# Side-chain swaps in a minibinder directed at a bacterial VOC domain-containing protein

Target sequence: MIKKIEHVNITVSNIEESCDFYFKLFGFEKKWEGTAVAEIGKVRACHVGLGDIYLSFFEAEKTGKYKPNYGINGVNHFAFVVDNLSEYRKKLNKLNINIHIDEDYDPGLRIYFYDPNGVEIELVEY

Starting binder sequence: GKKKSDNFPVYLDGKTLEQVTKELVKQNVSEAKIIEAGKIWAEEQGLSTDSVEAEVKVYVAKYEAQ

Structure prediction before any mutation:
């Protein structure tokens, strides 16, 4: 039986910037970091999270730009359930992060924004 | 060129040069690039890179024969 999503892996343009983003917004702390190698050269790796969930970041020397495309098969976004969505609206506004969708979808209030890498994040309060 | 150059990154922590080389060979990484990776492996541990090319060539030959 599947128990949970253990992590999501994201290619990032800058590990320090992504770690700072997720720390300031969610309090995600660095759990692990290391170095890897691939054909494209050195890859820096970092895990950030809270409790037993985490994001895995890979930073390589050269990567392309990412943008969700709802017209192509693939991943569009991922979502976190939060206790107080208006707290996150305030945080995002203070950080000058644009909320491009803010809707009351039954069930739940939902907001959407992008991280520094163009990954779309949803927050939902039930 | 290759359609996919997205080798799954090989973590260095706690691995020998032989282990790193073996994993990269299994992923069809070229010997020239494995030598570059081996130099990174040595540098990350504060080791000399002087013998890396010679050692990698031995390991590539060993694991390409499998």
């Amino acid at each position: 039986m599947i128990k949970k999503i253990e992590h999501v892996n994201i290619t990032v343009s800058n590990i320090e910037e992504s770690c700072d983003f997720y720390f300031k917004l969610f309090g995600f702390e660095k759990k692990w970091e290391g170095t890897a190698v691939a054909e494209i050269g050195k890859v820096r790796a970092c895990h950030v999270g809270l409790g037993d969930i985490y994001l895995s970041f890979f930073e390589a020397e050269k990567t392309g730009k990412y943008k969700p495309n709802y017209g192509i098969n693939g991943v569009n976004h991922f979502a976190f359930v939060v206790d107080n969505l208006s707290e996150y609206r305030k945080k995002l506004n203070k950080l000058n992060i644009n909320i491009h969708i803010d809707e009351d979808y039954d069930p739940g209030l939902r907001i959407y924004f992008y991280d520094p890498n163009g990954v779309e994040i949803e927050l939902v309060e039930y | 060129g290759k359609k996919k150059s997205d080798n799954f990154p090989v973590y260095l922590d706690g691995k020998t040069l032989e282990q790193v080389t073996k994993e990269l060979v299994k992923q069809n990484v070229s010997e020239a690039k494995i030598i570059e990776a081996g130099k990174i492996w040595a540098e990350e541990q504060g080791l000399s890179t002087d013998s890396v090319e010679a050692e990698v060539k031995v390991y590539v030959a060993k694991y390409e024969a499998q």

The site examined on this bacterial VOC domain-containing protein comprised the strand residues Trp32, Gly34, Thr35, Ala36, Val37, Ala38, Lys42, Ala45 and Phe58, together with the loop residues Glu39 and Gly41. All structures and binding outcomes were computed from models of the complex, and none was measured.

The starting design, a 66-residue minibinder, could not be placed reliably on the target. Each trial made one swap in the template, meaning the best design up to that point, and was judged against it.

## 1. Trial of V10F

Once V10F was introduced, the design became a weaker binder in the prediction. The swap put an aromatic ring in place of a small branched side chain in the binder's first strand. Neither version adopted a dependable pose, so no contact could explain the loss. The starting design remained the template.

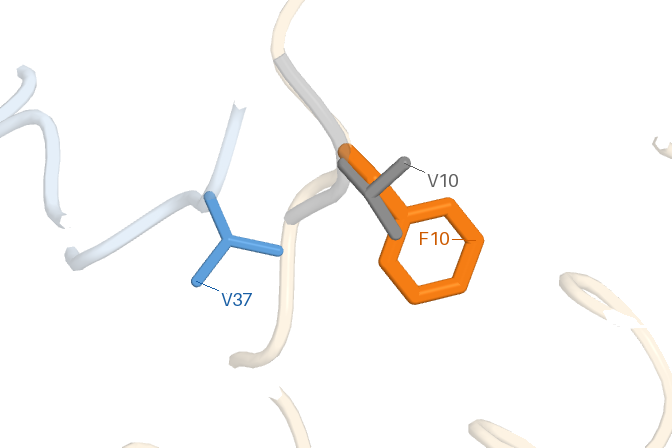
The V10F swap near target Val37, with the old side chain in gray, the new one in orange and target residues in blue. Here and below, any dashes link polar atoms that lie close in one sampled model; the text follows the consensus of the predictions, so the two can differ.

## 2. Trial of P9H

Variant P9H was predicted to be affinity-enhancing. With proline at this strand position the binder's placement had been uncertain, whereas His9 rested against target Ala38 and Phe58. Proline lacks an amide hydrogen and restricts the backbone, so its removal may have helped the strand lie along the target, while the new ring offered a surface to Phe58. This variant became the template.

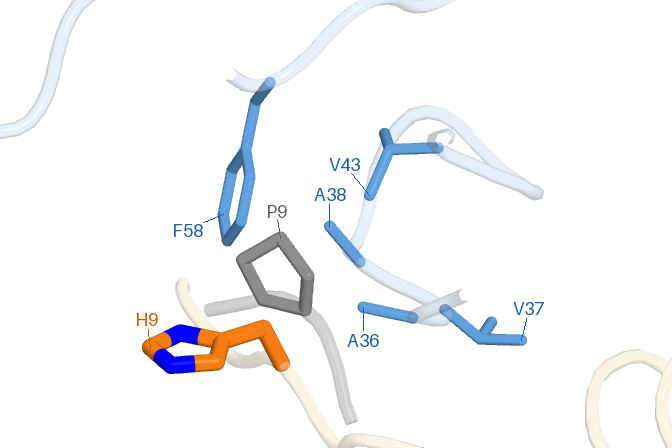
The P9H swap with target Ala36, Val37, Ala38, Val43 and Phe58.

## 3. Trial of Y11F

Introducing Y11F left the predicted affinity essentially unchanged. Binder Tyr11, in the same strand, lay against target Trp32, Ala36 and Phe58, and phenylalanine did likewise. The ring therefore seemed to matter more than the hydroxyl on this nonpolar patch. The template kept Tyr11.

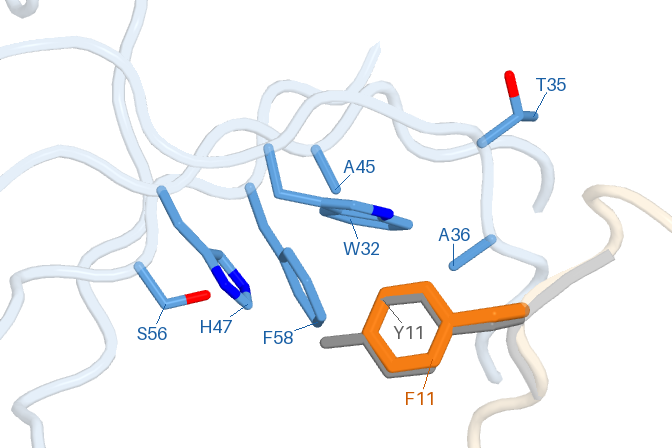
The Y11F swap with target residues including Trp32, Ala36 and Phe58.

## 4. Trial of L12I

With L12I in place, the modelled binding was neither appreciably tighter nor weaker. Binder Leu12, in the loop after the strand, made a main-chain hydrogen bond with target Thr35 and touched both Thr35 and Val37. Isoleucine preserved the bond and the Thr35 contact but no longer reached Val37, and binder Glu44 lost touch with Thr35. A side chain of the same size apparently sufficed, though Leu12 was retained.

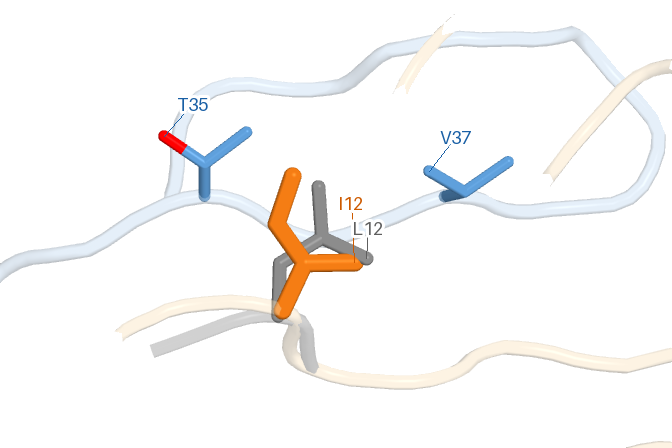
The L12I swap with target Thr35 and Val37.

## 5. Trial of N7Y

Variant N7Y was computed to be roughly affinity-preserving. Binder Asn7, in the loop before the strand, only grazed target Glu39, and the larger tyrosine did no more. Binder His9 also slipped away from target Phe58, without evident cost. The extra bulk had found no new partner, and the template was unchanged.

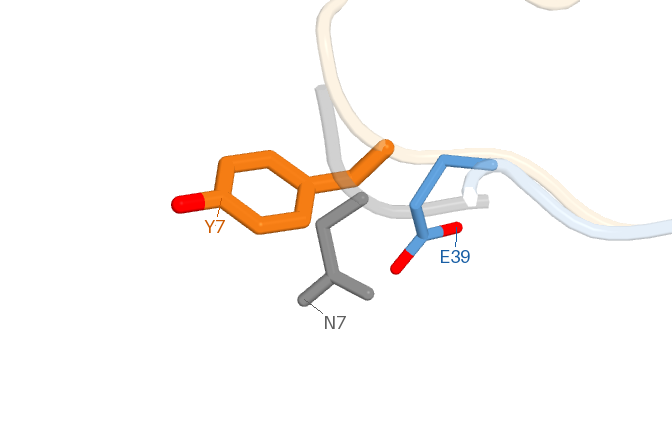
The N7Y swap with target Glu39.

## 6. Trial of H9L

Introducing H9L greatly increased the predicted affinity. His9 had touched target Ala38 and Phe58, while leucine engaged only Phe58, and a hydrogen bond between the main chains of binder Phe8 and target Glu39 disappeared. The gain thus came despite a sparser set of contacts. A plausible reading was that leucine suited the nonpolar face of Phe58 better than an imidazole, whose nitrogens are costly to remove from water. Leu9 was carried forward in the new template.

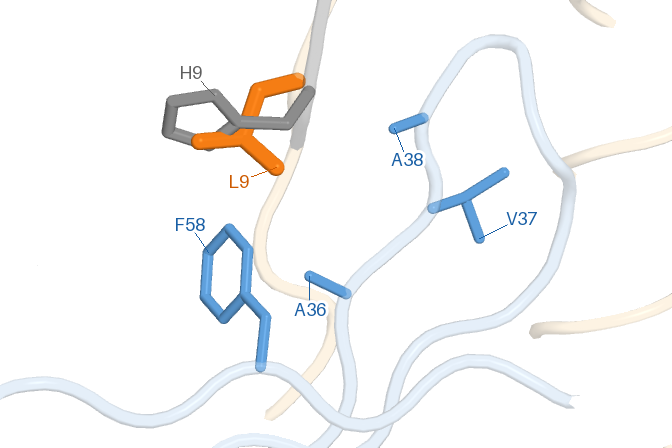
The H9L swap with target Ala36, Val37, Ala38 and Phe58.

## 7. Trial of L9Y

Once L9Y was introduced, the design was expected to bind more weakly. Tyrosine touched target Ala38 as well as Phe58. Elsewhere, binder Tyr11 gained a hydrogen bond to target His47, binder Leu12 reached target Ala36, and the backbone of binder Phe8 exchanged its hydrogen bond to target Glu39 for one with that residue's main chain. These additions did not account for the decline, although a rigid, polar-tipped ring may have fitted less comfortably than leucine. The template kept Leu9.

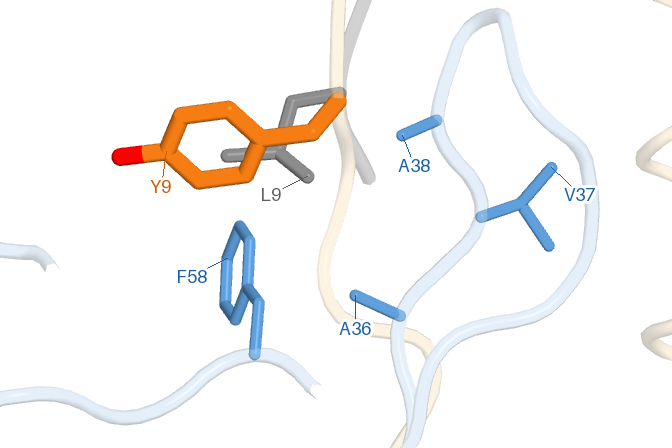
The L9Y swap with target Ala36, Val37, Ala38 and Phe58.

## 8. Trial of N7H

Variant N7H emerged from the modelling as affinity-enhancing. Where binder Asn7 had merely brushed target Glu39, histidine lay against it and formed a hydrogen bond. An imidazole can donate such a bond to an acidic residue, and it probably had a geometry that neither asparagine nor the earlier tyrosine supplied. His7 joined Leu9 in the template.

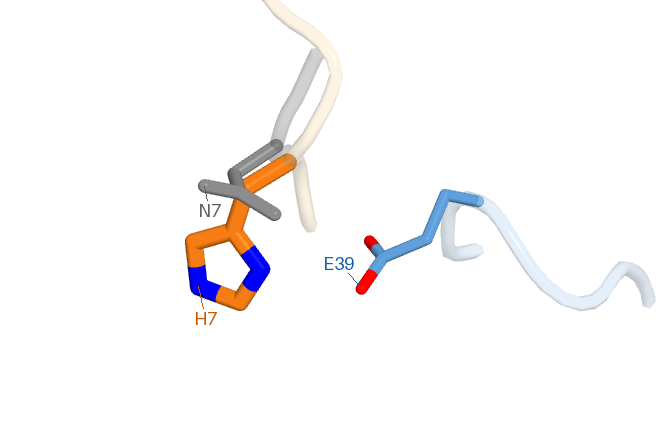
The N7H swap with target Glu39.

## 9. Trial of Y11K

Introducing Y11K sharply decreased the predicted affinity. Lysine stayed in contact with target Trp32 but gave up Ala36 and Phe58, which binder Tyr11 had also covered. Since phenylalanine had been tolerated here, the likely explanation was that a narrow, charged chain could not replace a broad ring on a hydrophobic surface. Tyr11 was retained.

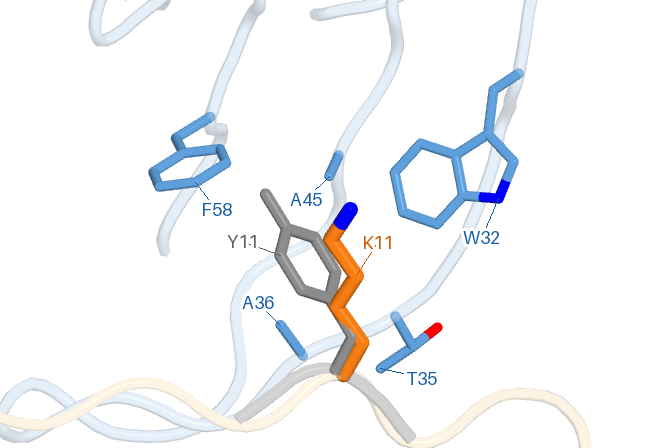
The Y11K swap with target Trp32, Thr35, Ala36, Ala45 and Phe58.

## 10. Trial of L12W

With L12W, the design became a much weaker binder in the model. Tryptophan kept the main-chain bond and side-chain contacts of Leu12 and extended to target Ala36 and Lys42, while binder Leu9 also reached Ala36. However, the binder's second helix lost the contacts of Ile40 with target Val37 and of Glu44 with target Thr35. The indole may have crowded that helix away, and the swap was discarded.

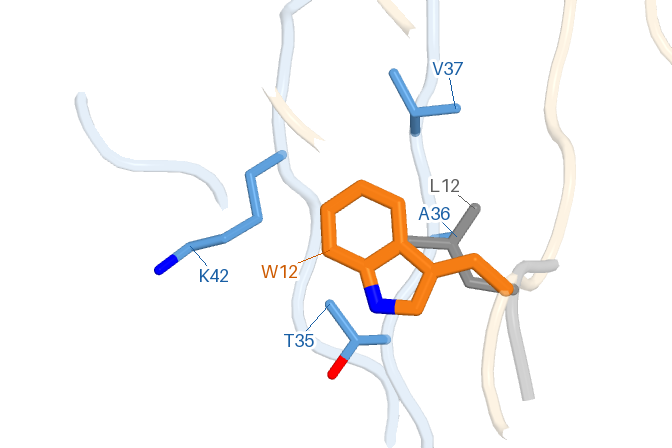
The L12W swap with target Thr35, Ala36, Val37 and Lys42.

## 11. Trial of F8I

Variant F8I was predicted to be strongly affinity-lowering. Binder Phe8, in the loop just before the strand, spanned target Val37, Ala38 and Glu39, and its backbone hydrogen-bonded to Glu39. Isoleucine touched Ala38 and Glu39, now bonding to the latter's main chain, but missed Val37. Hydrophobicity without the reach of the phenyl ring appeared insufficient, so Phe8 stayed.

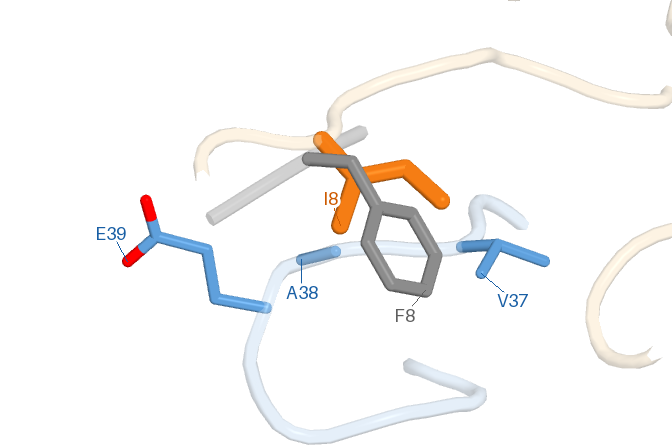
The F8I swap with target Val37, Ala38 and Glu39.

## 12. Trial of L9Q

Introducing L9Q caused a large fall in computed affinity. Glutamine still met target Phe58, as leucine had, although binder His7 no longer lay closely against target Glu39. As with histidine and tyrosine at position 9, the result suggested a penalty for placing polar atoms beside Phe58. The template was unaltered.

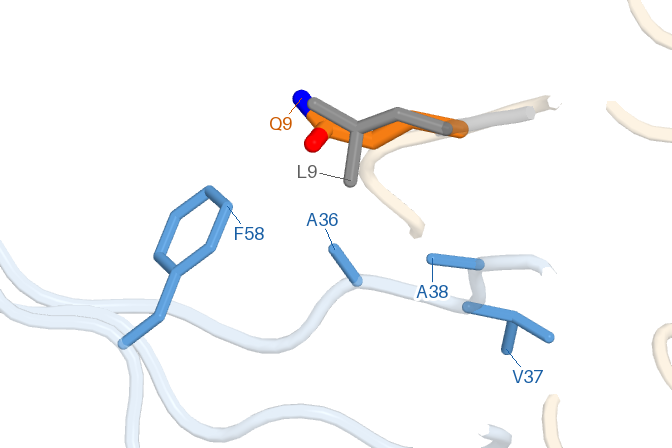
The L9Q swap with target Ala36, Val37, Ala38 and Phe58.

## 13. Trial of F8H

Once F8H was introduced, the predicted binding became far weaker. Histidine only skimmed target Val37 and Ala38 and lost the hold that Phe8 had on Glu39. Binder His7 also let go of Glu39, and binder Tyr11 left target Phe58. New contacts of binder Leu9 with target Ala36 and Val43, and of Tyr11 with target Ala45, did not compensate. The smaller, more polar ring seemed to let the whole segment shift, and Phe8 was kept.

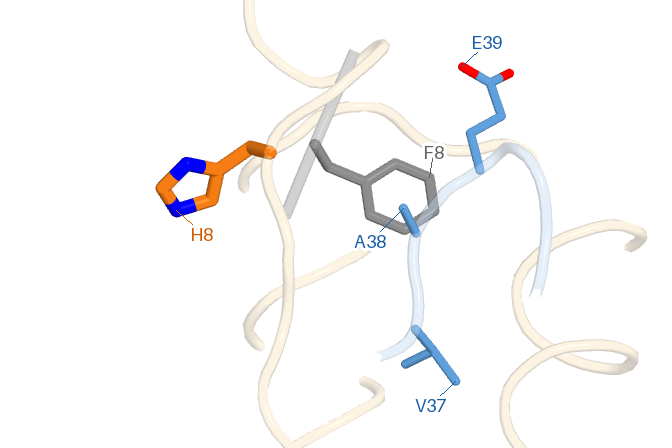
The F8H swap with target Val37, Ala38 and Glu39.

## 14. Trial of L9V

Variant L9V proved markedly affinity-lowering in the model. Leucine had sat firmly against target Phe58, but valine made only glancing contact with Ala36, Val37, Ala38 and Phe58. Although nonpolar and well suited to strands, valine is a carbon shorter and probably could not fill the space. Leu9 remained in the template.

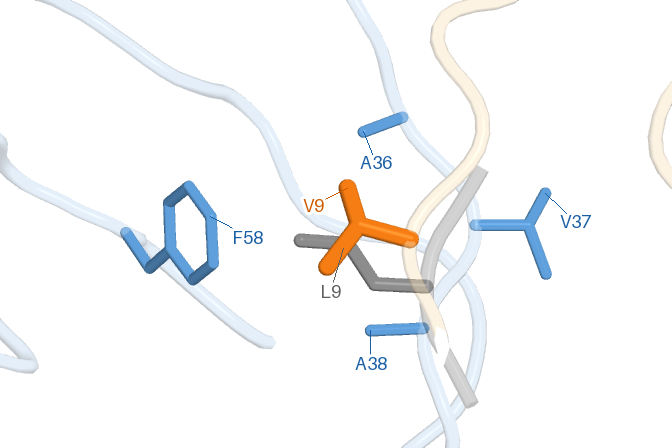
The L9V swap with target Ala36, Val37, Ala38 and Phe58.

## 15. Trial of I40E

Introducing I40E lowered the expected affinity substantially. Binder Ile40, on the second helix, lay against target Val37 and Lys42, and glutamate touched the same residues without forming a salt bridge to the lysine. The swap presumably put an uncompensated charge beside the nonpolar Val37. It was not adopted.

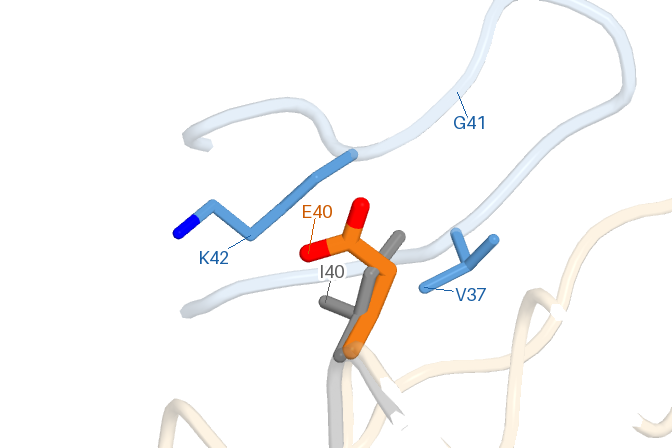
The I40E swap with target Val37, Gly41 and Lys42.

## 16. Trial of A37I

After A37I was introduced, the design was modelled as a far weaker binder. Binder Ala37, also on the second helix, touched target Val37, as did isoleucine, so the contacts alone did not explain the loss. The space may have been too tight for a branched side chain, which also favors a helix less than alanine does. Binder Ala37 was retained.

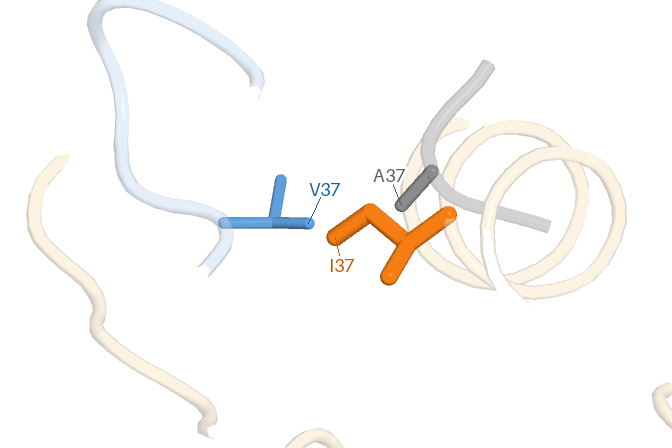
The binder's A37I swap with target Val37.

## 17. Trial of V10Y

Variant V10Y was computed to be severely affinity-lowering. Binder Val10 engaged target Val37 through a main-chain hydrogen bond, which tyrosine preserved, and binder Lys33 gained a bond to the backbone of target Glu39. Nothing in these contacts pointed to a loss. Together with the less certain V10F result, the outcome suggested that a large ring was poorly accommodated here, perhaps within the binder's own fold. Val10 stayed.

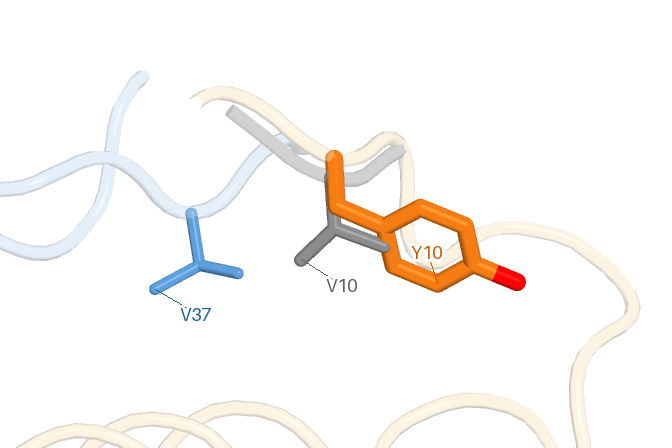
The V10Y swap with target Val37.

## 18. Trial of I40M

Introducing I40M decreased the predicted affinity, though less severely than I40E had. Methionine maintained the contacts of isoleucine with target Val37 and Lys42 and added Gly41. Its nonpolar character may have limited the damage, while its flexible, unbranched chain perhaps fitted less snugly. The template kept Ile40.

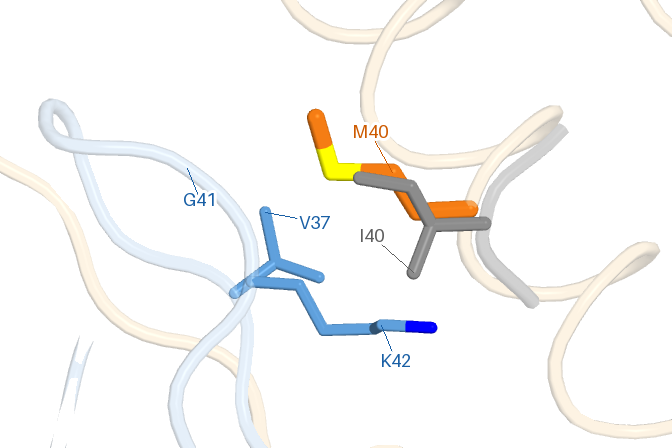
The I40M swap with target Val37, Gly41 and Lys42.

## The best design

The best design was the template established in trial 8. It differed from the start by N7H and P9L, the latter reached by way of histidine. It was predicted to bind far better than the starting design, and its interface was modelled with confidence.

Final binder sequence: GKKKSDHFLVYLDGKTLEQVTKELVKQNVSEAKIIEAGKIWAEEQGLSTDSVEAEVKVYVAKYEAQ

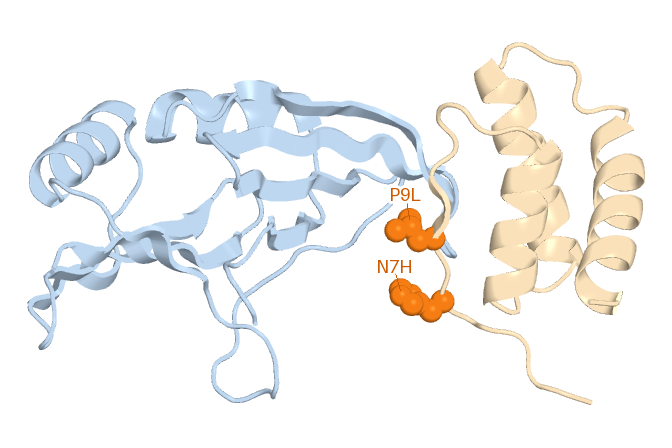
The whole final complex, with the target in pale blue, the binder in pale orange and the side chains that differ from the start as orange spheres.

## What the predictions favored at this site

The predictions favored a binder strand and adjoining loop laid along the target's strand, with main-chain hydrogen bonds from binder Val10 to target Val37 and from binder Leu12 to target Thr35. Binder Asp13 continued this arrangement by touching target Gly34 and bonding to the backbone of Thr35.

Along this segment, the models preferred a well-placed hydrogen-bonding histidine at position 7 for target Glu39, and phenylalanine at position 8 across target Val37, Ala38 and Glu39. Position 9 called for a nonpolar side chain long enough to meet target Phe58, best supplied by leucine. Position 11 needed an aromatic ring, tyrosine or phenylalanine, over target Trp32, Ala36 and Phe58, and position 12 accepted leucine or isoleucine.

On the second helix, the predictions favored a small alanine at position 37 and a branched isoleucine at position 40, both against target Val37. Binder Glu44 formed a salt bridge with target Lys42, although neither it nor Asp13 was varied.

The predictions argued against proline, polar groups or a short side chain at position 9, smaller replacements for Phe8, charge at positions 11 and 40, and added bulk at positions 10, 12 and 37. Extra contacts were an unreliable guide, and the match of each side chain's size and polarity to its patch of target appeared to matter more.